The target is toxin HigB-2 from Enterobacterales: MEYLEFIETSVFTRECKKLLTDDEYKEFQSYLLTDPEAGAVIVGTGGCRKIRWAKQDTGKSSGVRAIYYYYSTAGKLYLLLLYSKSEKDSLTNAEKAQLKAVVAGFKE

The starting nanobody, numbered sequentially along its chain: QVQLVESGGGLVQSGDSLRLSCTASGRISDFFAVGWYRQAPGKRRELVADILLVGLTSYADSVKGRFTISRDNTKDTVYLQMNSLKPEDTAVYYCNALGLNLKDQYWGKGTQVTVSS

Predicted structure:
Amino acid sequence: MEYLEFIETSVFTRECKKLLTDDEYKEFQSYLLTDPEAGAVIVGTGGCRKIRWAKQDTGKSSGVRAIYYYYSTAGKLYLLLLYSKSEKDSLTNAEKAQLKAVVAGFKE
Amino acid sequence: QVQLVESGGGLVQSGDSLRLSCTASGRISDFFAVGWYRQAPGKRRELVADILLVGLTSYADSVKGRFTISRDNTKDTVYLQMNSLKPEDTAVYYCNALGLNLKDQYWGKGTQVTVSS
Repeated sequence: MEYLEFIETSVFTRECKKLLTDDEYKEFQSYLLTDPEAGAVIVGTGGCRKIRWAKQDTGKSSGVRAIYYYYSTAGKLYLLLLYSKSEKDSLTNAEKAQLKAVVAGFKE
Repeated sequence: QVQLVESGGGLVQSGDSLRLSCTASGRISDFFAVGWYRQAPGKRRELVADILLVGLTSYADSVKGRFTISRDNTKDTVYLQMNSLKPEDTAVYYCNALGLNLKDQYWGKGTQVTVSS
């Protein structure tokens, strides 16, 4: 992949400032640039992926979950949500359907 | 076309509680995020709390532990329970919703909260 446009929701941008340093976020972007399909596909979302991103090991459970959509034919990666594991464990079917509606809007 | 209507504001004393309500003309579950901002005189409008379509909540540091946001999809309403109010919480509180297209934002007209010492 020679070019990939990262597109953040305003919610993602806000949470990113709370949860990650600038350097940690740059490392995260570099990782996704290298392997945009690294996250596991979330069935029922129209192709959203979830990825765990670990901070530097400090001997405690740390890290964040990101939900994103990789629109490979458009060369775009939509960063939708960022949160800690303690905030949310899994998505309900209704929540997955709502993410599918978001993804549908990307395709027009 | 979407309208957001706030209610529940008023004048209270320090230490009191208030509950704000924001009712949408459409389905509240059809938004990516719904939440509360506030603006005190001479200050920027700031995020107080929001709730996302996936149920995640976020709070400003200044209100964390005192305020609780919740959503009732059957009433198309988002609530802000404000406990242990301080004079610094005095502001106009606005409901805001971000559409699923991630572009359209909708604002209510605001409700005044005044906390006397």

All structures and outcomes here were computed rather than measured, with each effect judged by comparing the scores of predicted interfaces.

## Variant 1: L102P

L102P was far inferior to the starting design by the score. The binder's Leu102, in CDR3, had packed against Thr9, Val102 and Phe106 of the target; with proline, the model could not place the binder reliably. Proline has less reach and restricts the backbone, so it may have both uncovered this largely nonpolar patch and distorted the loop.

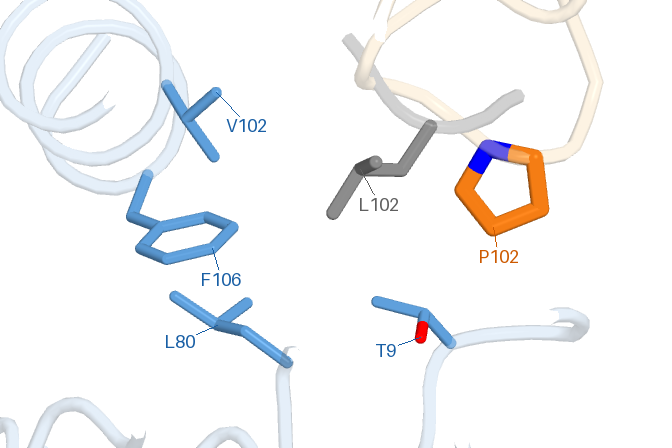
L102P laid onto the earlier pose near Thr9, Leu80, Val102 and Phe106, with the old side chain gray, the new one orange and target residues blue. Only one of the repeated predictions is pictured each time, with dashes for its possible hydrogen bonds; the discussion ignores those that don't recur across predictions.

## Variant 2: L56P+L102F

The score put L56P+L102F far below the starting design. Leu56, in the binder's CDR2, had rested against the target's Tyr83, Glu87 and Lys88, but the variant yielded no dependable pose. Proline could have strained CDR2, or phenylalanine could have fitted poorly in place of the binder's Leu102. The two effects could not be separated.

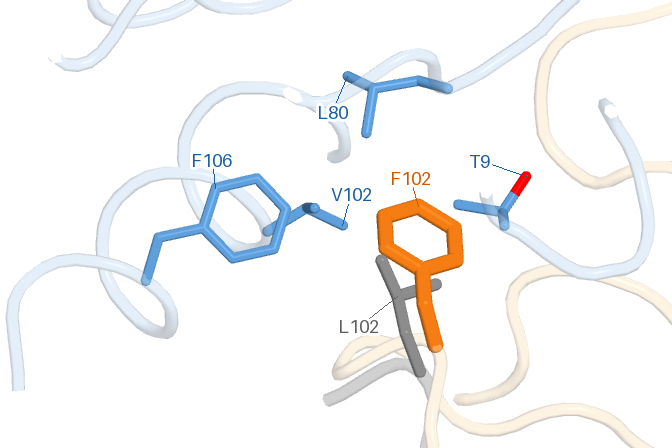
L102F beside target residues Thr9, Leu80, Val102 and Phe106.

## Variant 3: A33V

A33V proved superior by the score and became the working design. In CDR1, the binder's Ala33 had only grazed Val11 on a target helix, whereas valine packed against it. The two added methyl groups probably filled a gap between nonpolar surfaces. The gain came even though the binder's neighboring Phe32 lost contact with the target's Val102.

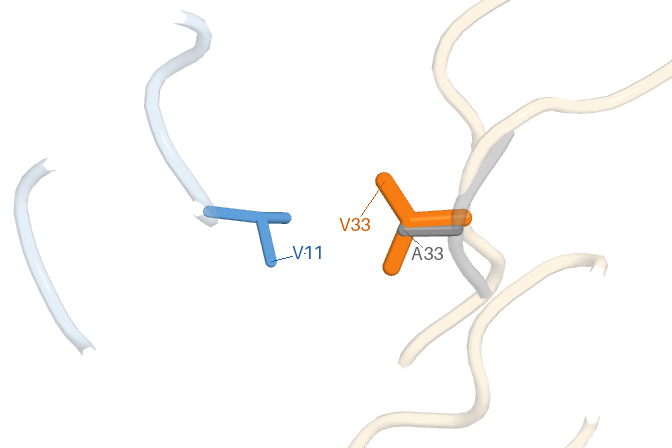
A33V beside the target's Val11.

## Variant 4: S29T+L53M

S29T+L53M was superior to the working design by the score, and both mutations were carried forward. In the binder's CDR1, Thr29 kept the backbone hydrogen bond that serine had made with the target's Gln98. In CDR2, Met53 lay against the target's Gln98 and Leu99, as leucine had by this stage. Flexible methionine may have settled more comfortably on that helix, but the unchanged contacts did not explain the gain.

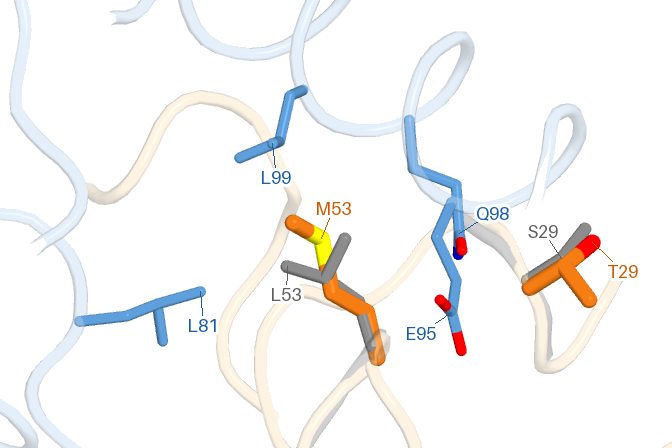
L53M and S29T with target residues Leu81, Glu95, Gln98 and Leu99.

## Variant 5: F32D+S58K

With F32D+S58K, the score fell far below that of the working design, and no trustworthy pose emerged. The binder's Phe32 had covered the target's Thr9, Val11 and Leu81, while Ser58 in CDR2 had hydrogen-bonded to the target's Lys18. Aspartate would bring a charge onto a mostly hydrophobic surface, and lysine would face another positive charge. Either could have disrupted the interface.

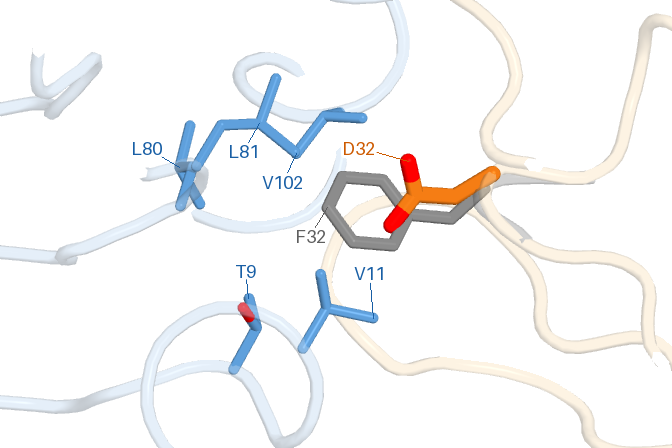
F32D laid onto the earlier pose among target residues Thr9, Val11, Leu80, Leu81 and Val102.

## Variant 6: V33A+M53V

V33A+M53V was far inferior by the score. The binder's restored Ala33 again scarcely reached the target's Val11, and Val53 kept contact with the target's Gln98 but not Leu99. The hydrogen bond from binder Ser58 to target Lys18 also disappeared. New packing by the binder's Phe32 and Val54 did not compensate. Both side chains had been shortened, which suggested that reach mattered as well as nonpolar character.

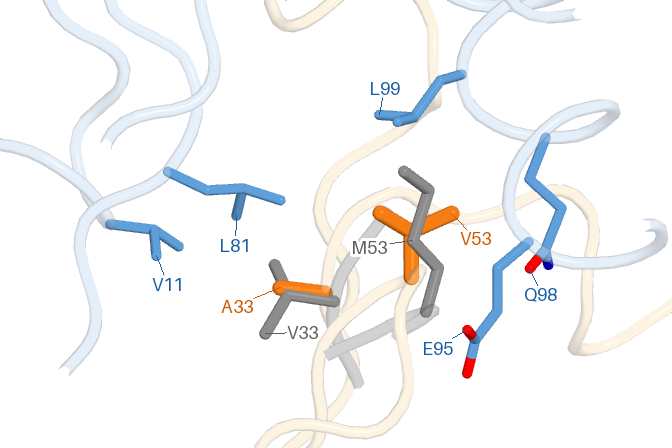
M53V and V33A with target residues Val11, Leu81, Glu95, Gln98 and Leu99.

## Variant 7: V54A+L56R

By the score, V54A+L56R was far inferior to the working design. The binder's Val54, in CDR2, had nestled among the target's Leu81, Lys88, Leu91 and Glu95, with a backbone hydrogen bond to Lys88. Alanine lost that bond and lay against Ala94, Glu95 and Gln98 instead. The binder's Arg56 formed a salt bridge with the target's Glu95, but sat close to the like-charged Lys88 and gave up leucine's contacts with Tyr83 and Glu87.

The binder's Phe32 also left the target's Val11 and Leu81. The whole pose appeared to have shifted, and the new salt bridge evidently did not repay the lost packing.

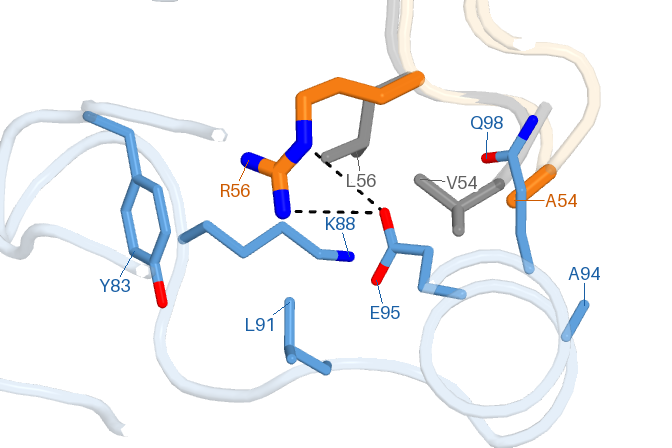
V54A and L56R, with the old binder laid onto the new pose, near target residues Tyr83, Lys88, Leu91, Ala94, Glu95 and Gln98.

## Variant 8: L52T+V54L

L52T+V54L scored as superior and became the working design. In the binder's CDR2, Thr52 retained leucine's contact with the target's Val11 and added Leu81. Leu54 kept all of valine's partners and the backbone hydrogen bond. Elsewhere, the binder's Phe32 reached target Leu80, Met53 reached target Glu95, and Ser58 regained a hydrogen bond to target Glu15, although Leu56 lost target Lys88. Shrinking one side chain while enlarging another may have seated the loop better, but neither mutation was tested alone.

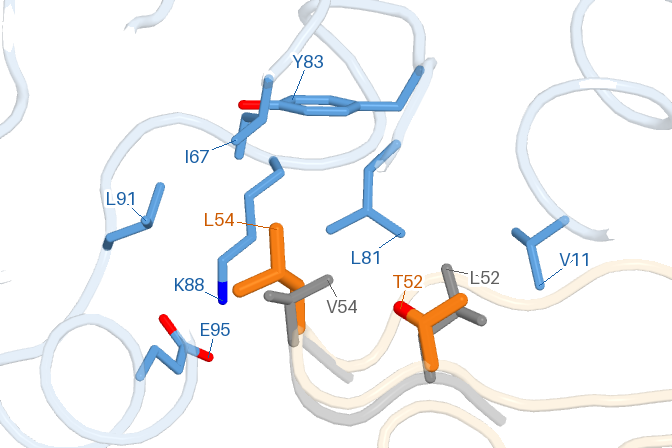
V54L and L52T among target residues Val11, Ile67, Leu81, Tyr83, Lys88, Leu91 and Glu95.

## Variant 9: L54Y+L100F

The pair L54Y+L100F was far inferior by the score and left the binder's placement uncertain. Its Leu54 had occupied the site around the target's Leu81 and Leu91, and Leu100 in CDR3 had lain along the target's Gln98, Ala101 and Val102. Aromatic rings are bulkier and more rigid than leucine, so crowding at either position was a plausible cause.

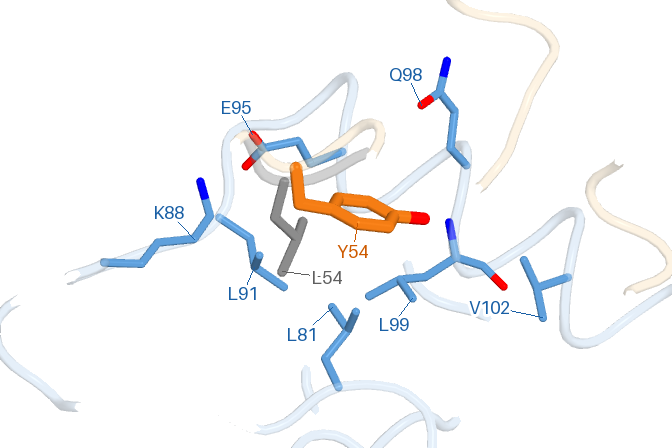
L54Y with target residues Leu81, Lys88, Leu91, Glu95, Gln98, Leu99 and Val102.

## Variant 10: F32T

F32T alone made the design far inferior by the score. The binder's phenylalanine had spanned the target's Thr9, Val11, Leu80 and Leu81, whereas threonine merely brushed Val102. Other contacts rearranged, and the hydrogen bond between binder Ser58 and target Glu15 was lost. This single mutation tied a large loss to position 32, most likely because a small, partly polar side chain could not cover the hydrophobic patch.

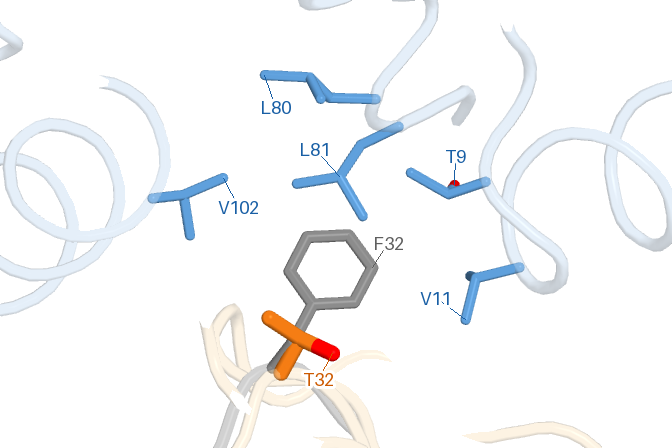
F32T among target residues Thr9, Val11, Leu80, Leu81 and Val102.

## Variant 11: F31Y+V33M

F31Y+V33M came out inferior by the score. Position 31, in the binder's CDR1, made only marginal contact with the target's Gln98 as either phenylalanine or tyrosine. Met33 packed against the target's Val11, as valine had, without finding new partners. The longer side chain may have nudged the binder, since its Ser58 lost the hydrogen bond to target Glu15, but the contacts did not settle which mutation was responsible.

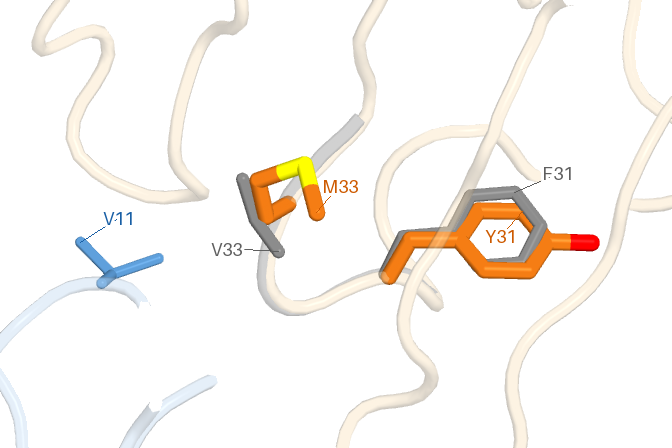
V33M and F31Y, with the target's Val11.

## Variant 12: L54M+L56D

The score ranked L54M+L56D as far inferior to the working design. The binder's Met54 kept the target's Leu81 and Lys88 and reached Ile67 and Tyr83, but lost Leu91, Glu95 and the backbone hydrogen bond. Asp56 replaced leucine's packing on the target's Tyr83 and Glu87 with a negative charge close to that glutamate. Binder Ser58 also let go of target Glu15. Charge repulsion and a reseated side chain at position 54 could both have contributed.

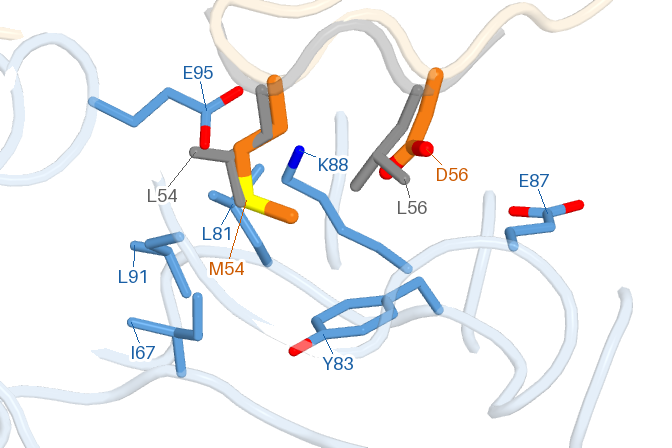
L54M and L56D among target residues Ile67, Leu81, Tyr83, Glu87, Lys88, Leu91 and Glu95.

## Variant 13: Y59D+L100Y

Y59D+L100Y was inferior by the score. Position 59, in the binder's CDR2, stayed at the fringe of the target's Lys18, so aspartate gained no salt bridge. Tyr100 preserved leucine's packing and added a hydrogen bond to the target's Gln98. Meanwhile, the binder's Leu102 lost the target's Val102, and binder Met53 traded Glu95 for that valine. The ring may have disturbed its neighbors by more than the bond was worth, though a cost from Asp59 could not be excluded.

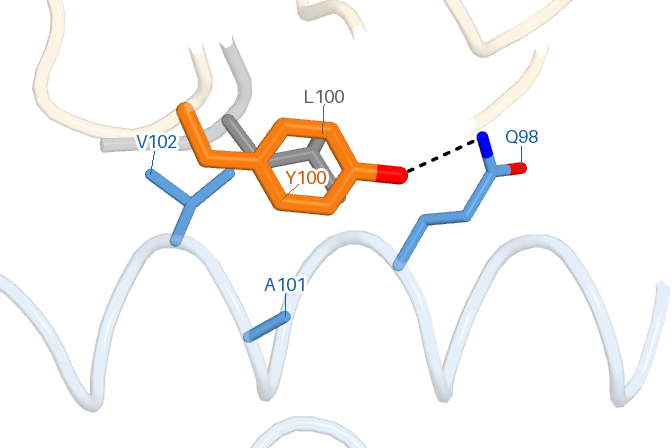
L100Y beside target residues Gln98, Ala101 and Val102.

## Variant 14: F32K+L56G

F32K+L56G fell far short of the working design by the score, and no reliable complex was predicted. Lysine offered a charged chain where the binder's Phe32 had met the target's Val11, Leu80 and Leu81. Glycine removed the side chain that had rested on the target's Tyr83 and Glu87, and may have loosened CDR2. Two packing sites were probably compromised at once.

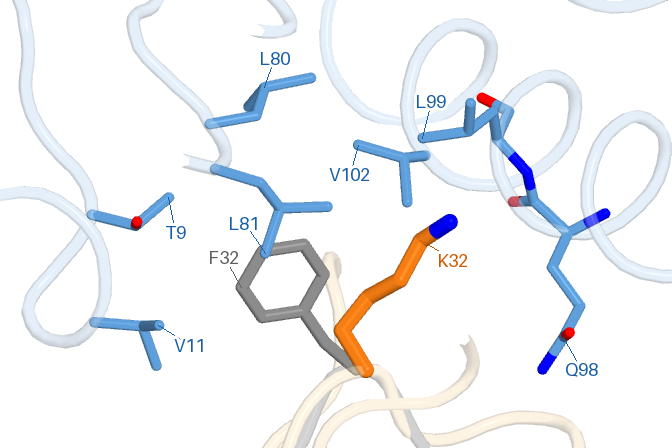
F32K laid onto the earlier pose near target residues Thr9, Val11, Leu80, Leu81, Gln98, Leu99 and Val102.

## Variant 15: F32T+M53N

F32T+M53N was far inferior by the score, with no credible pose. F32T had already caused a large drop alone, although that variant could still be placed on the target. Replacing the binder's Met53 with short, polar asparagine may have removed further support along the target's Glu95, Gln98 and Leu99.

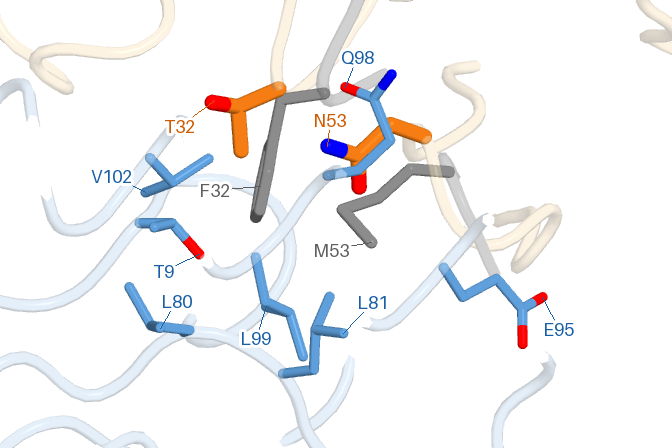
F32T and M53N with target residues Thr9, Leu80, Leu81, Glu95, Gln98, Leu99 and Val102.

## Variant 16: M53F

M53F was about level with the working design by the score and was not carried forward. The binder's Phe53 kept the target's Gln98 and Leu99 and exchanged Glu95 for Leu81, while its Phe32 traded target Leu80 for Val102. These exchanges apparently balanced, suggesting that position 53 had room for more than one large hydrophobic shape.

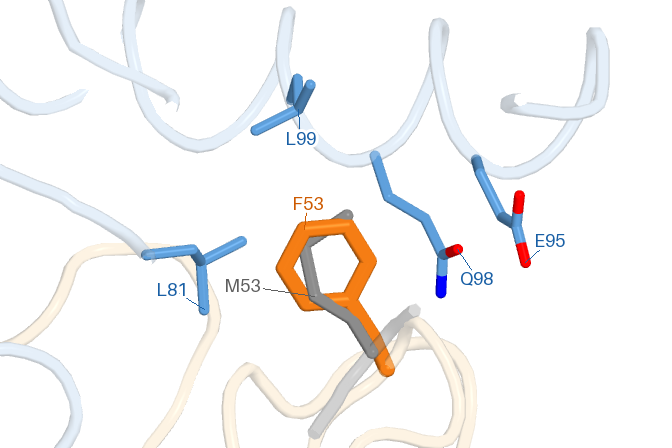
M53F beside target residues Leu81, Glu95, Gln98 and Leu99.

## The final design and the target's preferences

Variant 8 was the best overall. It carried S29T+A33V+L52T+L53M+V54L, had a confidently predicted interface and was far superior to the starting design by the score.

Its sequence was: QVQLVESGGGLVQSGDSLRLSCTASGRITDFFVVGWYRQAPGKRRELVADITMLGLTSYADSVKGRFTISRDNTKDTVYLQMNSLKPEDTAVYYCNALGLNLKDQYWGKGTQVTVSS

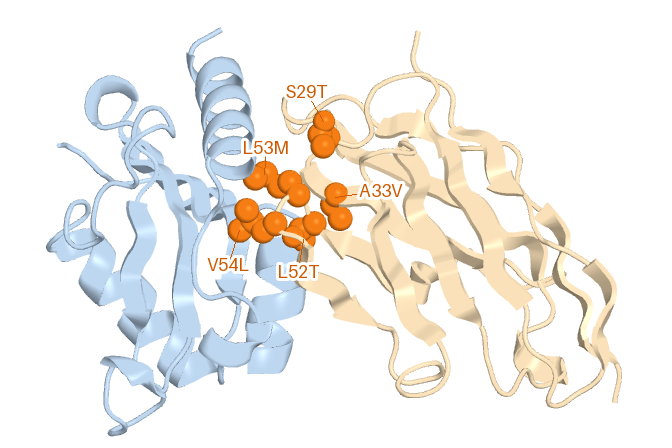
The whole final complex, with the target pale blue, the binder pale orange and side chains that differ from the start shown as orange spheres.

The predictions favored closely fitted, mostly nonpolar side chains. The clearest evidence, from single mutations, supported the binder's Phe32 over the target's Thr9, Val11, Leu80 and Leu81, and valine rather than alanine at binder position 33 against Val11. Along the target helix bearing Gln98 and Val102, they favored methionine or phenylalanine at binder position 53, and leucine over proline at 102.

Paired mutations gave less certain support for the binder's Thr52 against target Val11 and Leu81, Leu54 between target Leu81 and Leu91, Leu56 on target Tyr83, and Leu100 against target Ala101 and Val102. Polar contacts completed the modelled interface: binder Thr29 made a backbone hydrogen bond with target Gln98, and binder Ser58 hydrogen-bonded to target Glu15 and Lys18. The target's Arg14 met the binder's Asp50 in a salt bridge and its Leu47 through packing, though neither position was varied.

The predictions argued against small or charged residues at binder position 32 and proline at 102. More tentatively, they disfavored short side chains at 53, departures from valine or leucine at 54, aromatic rings at 100, and proline or glycine at 56. Like charges beside the target's Lys18, Glu87 or Lys88 were also suspect, and an added hydrogen bond or salt bridge was no assurance of better predicted binding when established packing was lost.